The chemical problem at this site is its mixture. Greasy leucines, prolines and alanines lie beside acidic glutamates, a single arginine offers a strong positive charge, and glycine-rich loops give side chains little to hold. A binder has to cover the greasy part without burying charges unpaired. The target is a methylated-DNA-[protein]-cysteine S-methyltransferase DNA binding domain-containing protein, and the binder is an antibody Fv with a heavy chain (HC) and a light chain (LC). Every structure and every outcome described here was computed; nothing was measured.

Target sequence: MRADAAWLRRAVAAVVALVPPGRVVSYGDVAELLGVGPRQVGAIMAAGPEPGAAQLPWWRVTNAAGTLPVHLLDEAVAHWRAEGTTLRRDNRGVAIRTRRADLPALADAAEAMLGPLPGGTGLHRTDGSNT

Starting design: VH: EVQLVQSGPELKKPGASVKVSCKASGYTFSSGGINWVRQAPGQGLEWMGWIHTTFSQTTYADDFKGRFVFSLDTSVSTAYLQISSLKAEDTAVYYCERGMFFGNWGQGTLVTVSS VL: DIQVTQSPSSLSASVGDRVTITCITSTDVESYLNWYQQKPGKVPKLLISGASTLQPGVPSRFSGSGSGTDFTLTISSLQPEDVATYYCLQYIDLPFTFGQGTKVEIK

This is the structural model for those sequences.
């Protein structure tokens, strides 16, 4: 995969913004949808939105266990409760198995919003150039 | 039931080309990527790269840049691996696999390159 | 690229033995590590995702542990049908990389 850093930050932001209230995705889900590694998604989420951009519903993106770093949990729980998201029994995460967003629908919405990746045609380039 | 069905075995001479197909069914093809994995006879698994269906983006591992080309035909939910300028060392089983989390593997395609 | 080193390369154990296979990664991969089983003549099968999540239909004698750089697959009581080669895969960063495999046999 090859895209400039600004486009990728916009792409992550767009995908996250499309996650409905009461639903969540993991960092790995976003990574697979966008064709990047989970570390890149985590780094972009941690950096936050560009100056002047709208805040993202960051609490709708969790690790695979449905939780977030401990310093974010109090605020995340408030958001999850406000959105009716089912919490885990320990109240330290969401029940991600039952609350995961519809990934095919999210992929379709993201493609409609973003269009092809910069330098792509909506299909894989077949020339073998690796990026 | 999710299935990845690959094309049959190929016997080729050095210098030829081969195109392996991987037809997906039982899930929405547009929702993720297809990995390609090589296993030479008696050897371990080797990640060759990934092609992503939604944005049609591709990543190749270093050893597979050049002669190996991934492509998609979304109208038939099929991924392809094309290998050009075949060498004897390309003899291997080639697997397709759905995404990094899903664990659905094709049955493998043996490509044999022999003089 | 992240190097993934499995140990041992092979082992032989008796039915009922506890078997431990390790993977060491060259950089921190958090919990983005899968374990696969490949029985002789068969396609690989995902056993454990995310270092420790047992896949549906996988016997409970299999477990995974670890995070960061050190990971372990454990078979608590080896069975005859567990004869296979086991692989780990890191998927935190592209390119993804497999360990070289651990062949498990029955004495």
């Amino acid at each position: 995969m090859r895209a400039d850093a600004a486009w990728l930050r916009r792409a992550v932001a767009a995908v996250v913004a499309l996650v409905p209230p009461g639903r969540v995705v993991s960092y790995g889900d976003v990574a697979e949808l966008l064709g990047v590694g989970p570390r890149q998604v985590g780094a972009i989420m941690a950096a936050g939105p560009e100056p002047g951009a709208a805040q993202l519903p960051w609490w709708r993106v969790t690790n695979a266990a449905g939780t977030l770093p401990v310093h974010l949990l109090d605020e995340a729980v408030a958001h999850w409760r406000a959105e009716g998201t089912t919490l885990r029994r320990d109240n330290r995460g969401v029940a991600i198995r039952t609350r995961r967003a519809d990934l095919p629908a999210l992929a379709d919405a993201a493609e409609a919003m973003l269009g092809p990746l910069p330098g792509g045609t909506g299909l894989h380039r077949t020339d073998g150039s690796n990026t | 039931e999710v299935q990845l069905v690959q094309s049959g075995p190929e016997l080729k001479k050095p210098g030829a080309s081969v195109k392996v197909s991987c037809k997906a069914s039982g899930y929405t093809f547009s929702s993720g990527g297809i990995n390609w994995v090589r296993q030479a006879p008696g050897q371990g698994l080797e990640w060759m790269g990934w092609i992503h269906t939604t944005f049609s983006q591709t990543t190749y591992a270093d050893d597979f840049k050049g002669r190996f080309v991934f492509s998609l035909d979304t109208s038939v939910s099929t991924a392809y691996l094309q290998i050009s300028s075949l060498k004897a060392e390309d003899t291997a089983v080639y697997y397709c696999e759905r995404g990094m989390f899903f664990g659905n593997w094709g049955q493998g395609t043996l490509v044999t390159v022999s003089s | 690229d992240i190097q993934v080193t499995q140990s041992p390369s092979s082992l032989s154990a008796s039915v009922g033995d506890r078997v431990t296979i390790t993977c060491i990664t060259s950089t921190d991969v958090e919990s983005y590590l899968n374990w696969y089983q490949q029985k002789p003549g068969k396609v690989p099968k995902l056993l454990i995702s995310g270092a420790s999540t047992l896949q549906p239909g996988v016997p409970s004698r299999f477990s995974g542990s670890g995070s960061g750089t050190d990971f372990t697959l454990t078979i608590s009581s080896l069975q005859p049908e567990d004869v296979a080669t086991y692989y780990c895969l890191q998927y935190i960063d592209l390119p993804f990389t497999f360990g070289q495999g651990t062949k498990v046999e029955i004495k």

Residues are numbered sequentially along each chain. In the starting model, HC F55 reached into a greasy pocket that included target L34, A110 and L114, while HC W50, H52 and the CDR-H3 loop gathered around target E32. The light chain held target R39, chiefly through LC I92 and D93. Each step below was built on the best design so far.

Step 1: LC Y32L

The mutation LC Y32L, in CDR-L1, was expected to make a far weaker binder, so the starting design was kept. Y32 had packed against target P38. No reliable position could be modelled for the leucine. The likely loss is the flat aromatic ring, which suits a proline surface better than a smaller, branched side chain.

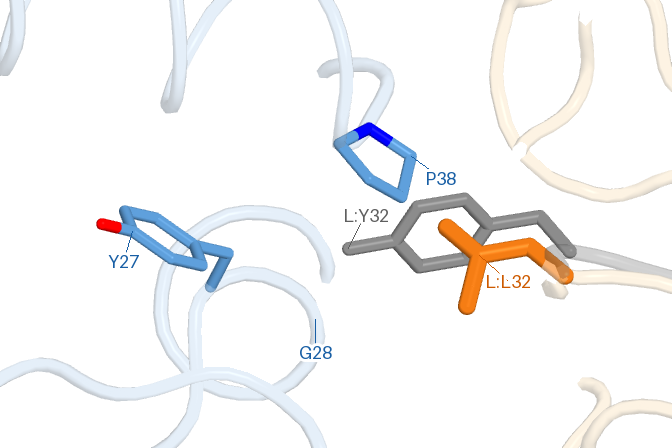
LC Y32L near target Y27, G28 and P38, with the old side chain in gray, the new one in orange and the target's residues in blue. Each close-up shows one of several predicted models, with close polar atoms joined by dashes; only those that persist from model to model count as bonds in the text.

Step 2: HC G32N

HC G32N, in CDR-H1, ranked better in the predictions and became the best design so far. Both the glycine and the asparagine made only slight contact with target E32. The binding pose moved, however, and the backbone of neighboring HC G33 gained a hydrogen bond to E32. A polar, uncharged side chain probably sits comfortably beside an acid.

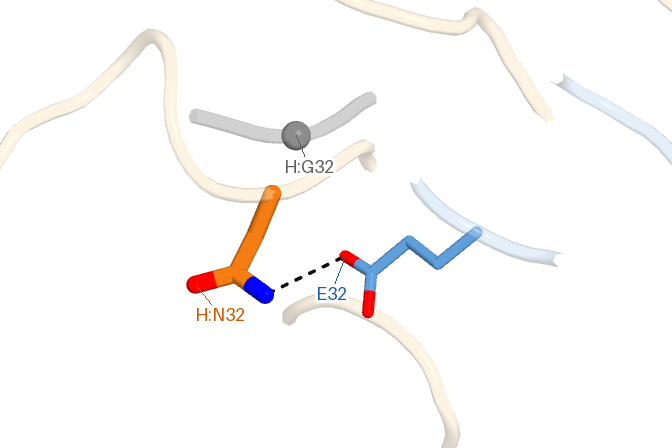
HC G32N beside target E32.

Step 3: HC S30N and HC G33A

Two CDR-H1 mutations, HC S30N and HC G33A, together scored above the best design so far in the predictions and were carried forward. N30 came lightly against target P104 and D108, where S30 had made no lasting contact. A33 kept the backbone hydrogen bond to E32 and added packing against it. The pose shifted again, and the backbone of HC F55 gained a hydrogen bond to target E111. A small methyl group plausibly filled space near E32, but the two mutations were not separated.

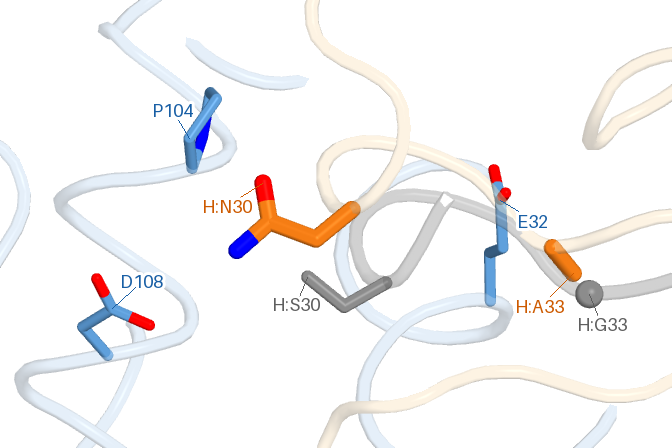
HC S30N and HC G33A near target E32, P104 and D108.

Step 4: HC S31T and LC I92T

HC S31T in CDR-H1 and LC I92T in CDR-L3 were together expected to reduce affinity severely, and they were not kept. T31 still packed on target P104 and also reached L103. T92, by contrast, lost I92's backbone hydrogen bond with target R39 and made only slight contacts there. HC F55 and M100 lost contacts as well. The weaker hold on R39 is a plausible cause, though the pair leaves it unproven.

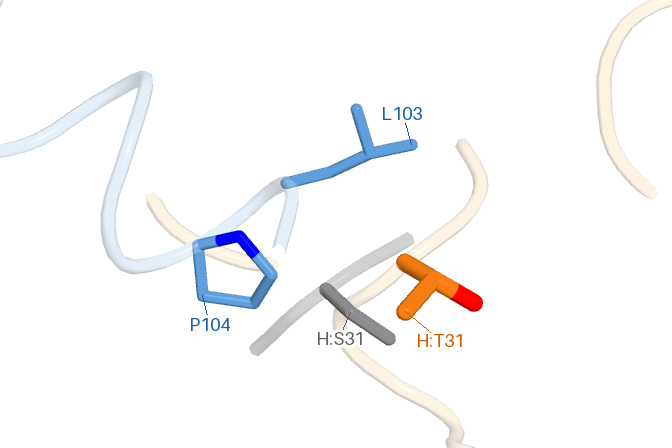
HC S31T near target L103 and P104.

Step 5: HC F102L and LC D28F

HC F102L in CDR-H3, paired with LC D28F in CDR-L1, ranked better in the predictions and gave a new best design so far. Neither F102 nor L102 had a lasting target contact in these models. At LC 28, both residues used their backbone to hydrogen-bond target R39. The pose shifted, but the listed contacts do not explain the gain, nor can it be assigned to either mutation.

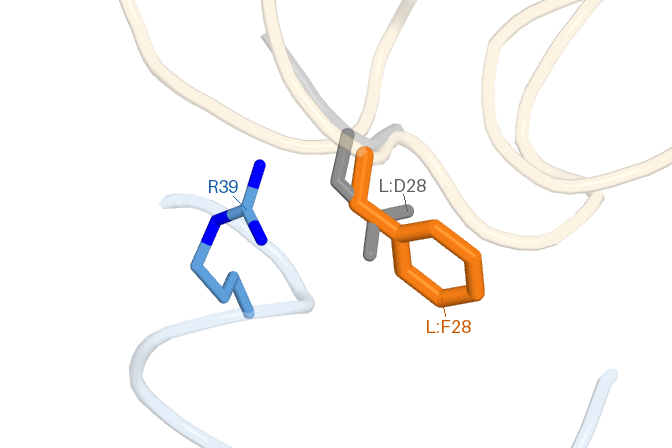
LC D28F beside target R39.

Step 6: HC A33K and LC D93E

With HC A33K in CDR-H1 and LC D93E in CDR-L3, the design was expected to be a far weaker binder and was set aside. A33 had packed on target E32 and bonded to it through its backbone; D93 had formed a salt bridge with target R39. Neither replacement could be placed reliably. Both new residues carry charges that should attract their old partners, so charge alone does not account for the result. Their greater length may have been hard to fit.

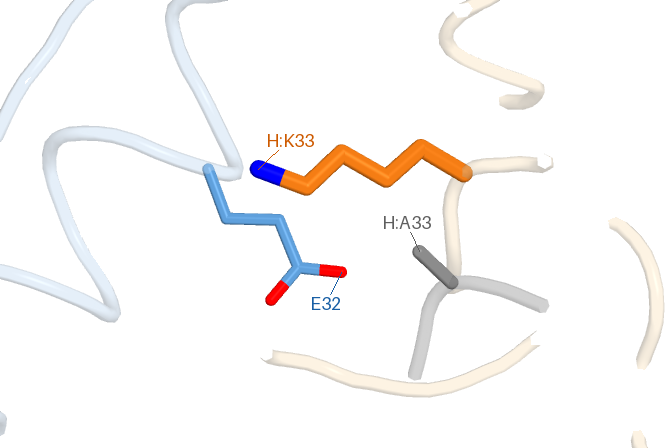
HC A33K beside target E32.

Step 7: HC T53R and LC D93Y

HC T53R in CDR-H2 and LC D93Y in CDR-L3 ranked far worse in the predictions, leaving the best design so far unchanged. R53 formed new salt bridges with target D108 and E111. Y93 still packed on target R39 but could not replace D93's salt bridge, and the backbone bond from LC F28 to R39 was also lost. Losing the negative charge opposite R39 probably hurt, although the two mutations were tested only together.

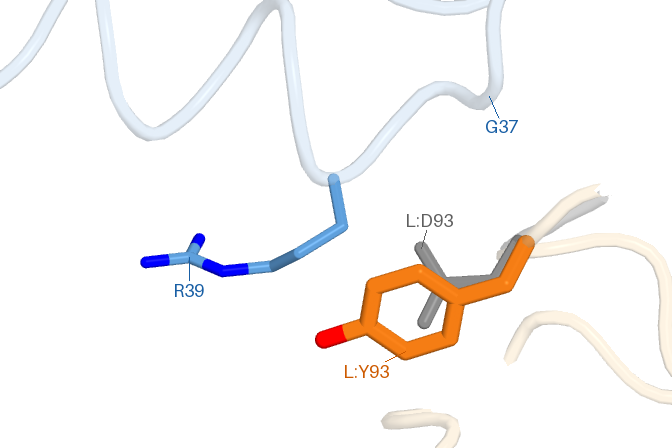
LC D93Y near target G37 and R39.

Step 8: HC S56N and LC I92D

The pair HC S56N, in CDR-H2, and LC I92D, in CDR-L3, was expected to be a weaker binder and was not adopted. N56 made light contacts with target E111, T121 and H124. D92 kept I92's contacts with R39 and added a salt bridge, yet LC D93 lost its packing there. HC Q57 exchanged its side chain's hydrogen bond to the backbone of E32 for packing on L117. A second acid near R39 may simply have competed with the first.

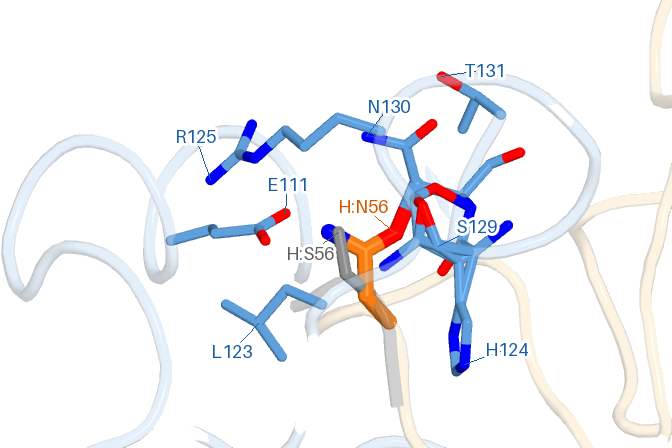
HC S56N near target E111, L123, H124, R125, S129, N130 and T131.

Step 9: LC T27E

LC T27E, a single mutation in CDR-L1, scored level with the best design so far in the predictions, which therefore stayed in place. T27 had only grazed target R39, whereas E27 formed a salt bridge with it. Meanwhile, HC H52 lost its packing on target L33. The added charge pairing brought no clear predicted benefit, perhaps because D93 already met that need.

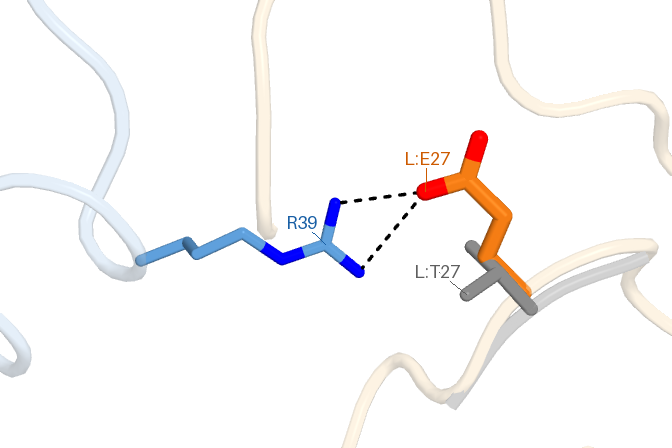
LC T27E beside target R39.

Step 10: HC N32P and LC L94F

HC N32P in CDR-H1 and LC L94F in CDR-L3 were expected to reduce affinity greatly, and neither was carried forward. N32 had by now formed a hydrogen bond with target E32, which proline's side chain cannot make. L94 had packed on target V36. Neither new residue could be placed with confidence, so the share of each remains unknown.

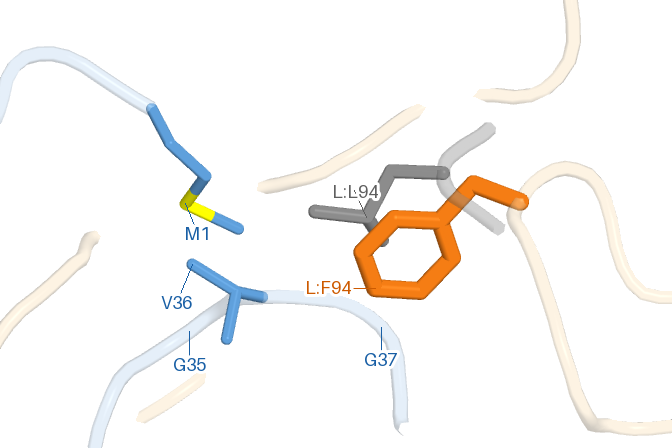
LC L94F near target M1, G35, V36 and G37.

Step 11: LC I92E

Tested alone, LC I92E ranked worse in the predictions, and I92 was retained. E92 preserved both the packing on target R39 and the backbone hydrogen bond with it, while the side chain of LC T27 gained a bond to R39. HC H52 lost its packing on L33. The contacts near R39 do not explain the decline; the cost of burying a charged side chain in place of a greasy one may.

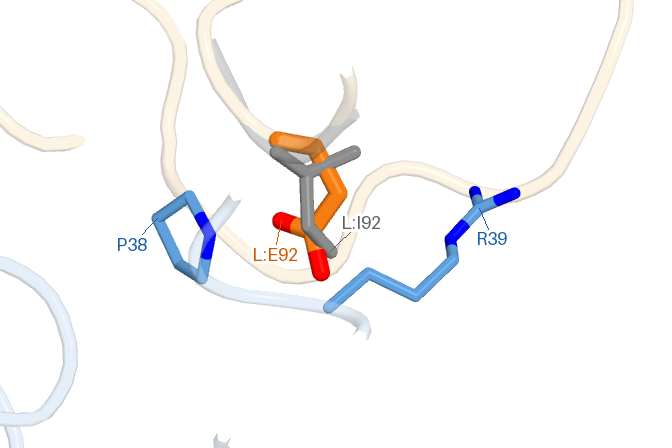
LC I92E near target P38 and R39.

Step 12: HC S56N and HC M100Y

HC S56N in CDR-H2 and HC M100Y in CDR-H3 were together expected to make a far weaker binder, so both were dropped. N56 touched several target residues lightly. Y100 still packed on target G28, E32 and P38 but lost M100's contact with A31 and its backbone hydrogen bond to E32. HC Q57 also lost its bond to the E32 backbone. The bulkier, more rigid tyrosine may fit less well than the flexible methionine.

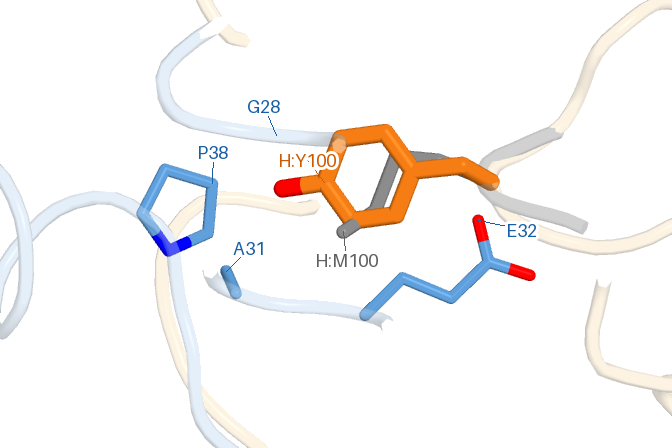
HC M100Y near target G28, A31, E32 and P38.

Step 13: LC F28D and LC I92D

LC F28D, which restored the starting residue in CDR-L1, and LC I92D in CDR-L3 together scored below the best design so far in the predictions and were rejected. D28 kept the backbone hydrogen bond to R39, and D92 added a salt bridge to the same residue. Elsewhere, HC T54 lost its packing on target E111 and HC Q57 its bond to the E32 backbone. Crowding several acids around one arginine is a plausible drawback.

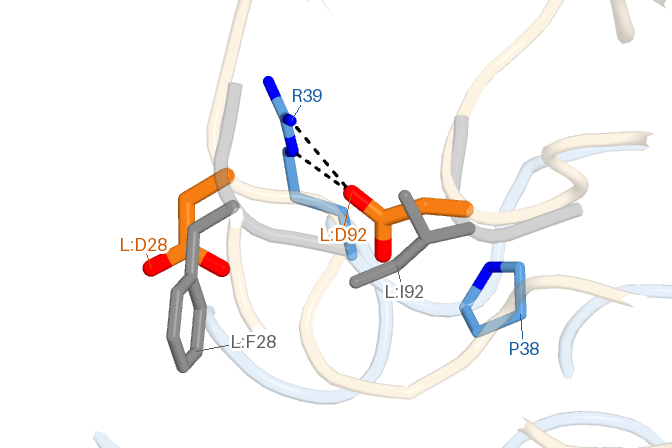
LC F28D and LC I92D near target P38 and R39.

Step 14: HC T28I and HC T59S

HC T28I in CDR-H1 and HC T59S in CDR-H2 left the predicted ranking essentially unchanged, and the best design so far was retained. I28 packed on target P104 just as T28 had, and S59 touched G35 as lightly as T59. HC Q57 lost its bond to the E32 backbone. Extra greasiness beside P104 gave no visible predicted advantage.

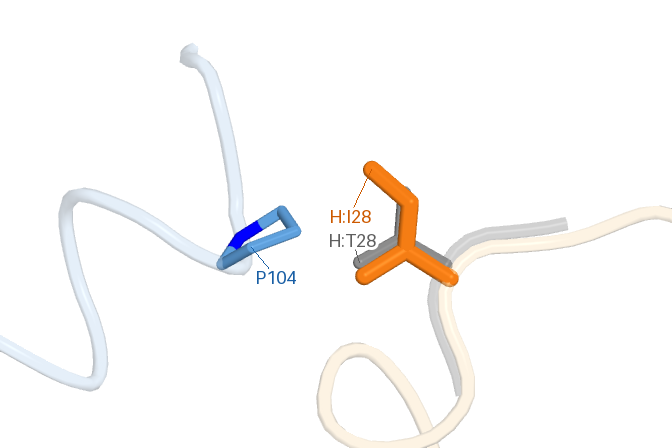
HC T28I beside target P104.

Step 15: HC G99R

HC G99R, a single mutation in CDR-H3, was expected to be a far weaker binder and was not kept. G99 had barely met target E32; R99 packed against it. Yet the pose shifted, and HC N32 and Q57 lost their hydrogen bonds to E32, while M100 lost its packing on G28. Despite the favorable charge, a long side chain probably disturbed a crowded area.

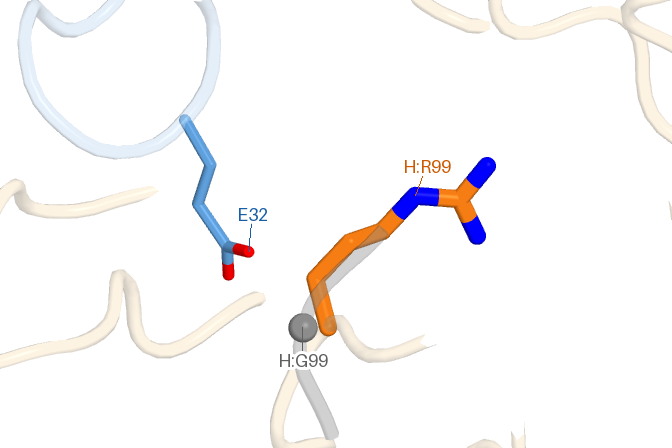
HC G99R beside target E32.

The overall best

Final design: VH: EVQLVQSGPELKKPGASVKVSCKASGYTFNSNAINWVRQAPGQGLEWMGWIHTTFSQTTYADDFKGRFVFSLDTSVSTAYLQISSLKAEDTAVYYCERGMFLGNWGQGTLVTVSS VL: DIQVTQSPSSLSASVGDRVTITCITSTFVESYLNWYQQKPGKVPKLLISGASTLQPGVPSRFSGSGSGTDFTLTISSLQPEDVATYYCLQYIDLPFTFGQGTKVEIK

The best design overall was the one reached at step 5. It carries HC S30N, G32N, G33A and F102L with LC D28F, and is expected to be a far stronger binder than the starting design.

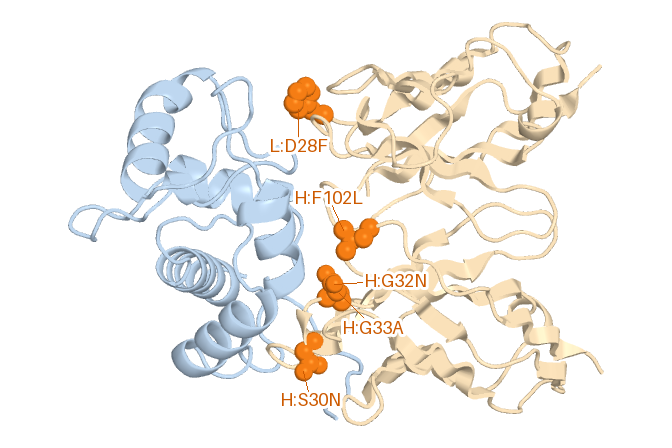
The whole final complex, with the target in pale blue, the binder in pale orange and the side chains that differ from the start as orange spheres.

What this target wants from a binder

The predictions favor a large aromatic residue at HC 55, which was never varied, to fill the greasy pocket around L34, A110 and L114. Around E32, they favor compact or polar, uncharged neighbors: asparagine at HC 32, glycine at HC 99 and, with less certainty, alanine at HC 33. Methionine at HC 100 also looks worth keeping, though its replacement was tested only in a pair.

On the light chain, Y32 should stay aromatic against P38. I92 is best left greasy: glutamate alone ranked worse, and the aspartate and threonine pairs agreed. D93 appears to be the right acid for R39, but both of its replacements came with other mutations. Phenylalanine at LC 28 is promising and equally unisolated.

The main things to avoid are long side chains forced in beside E32 and extra acids added around R39. A new salt bridge was no guarantee of a better predicted binder here.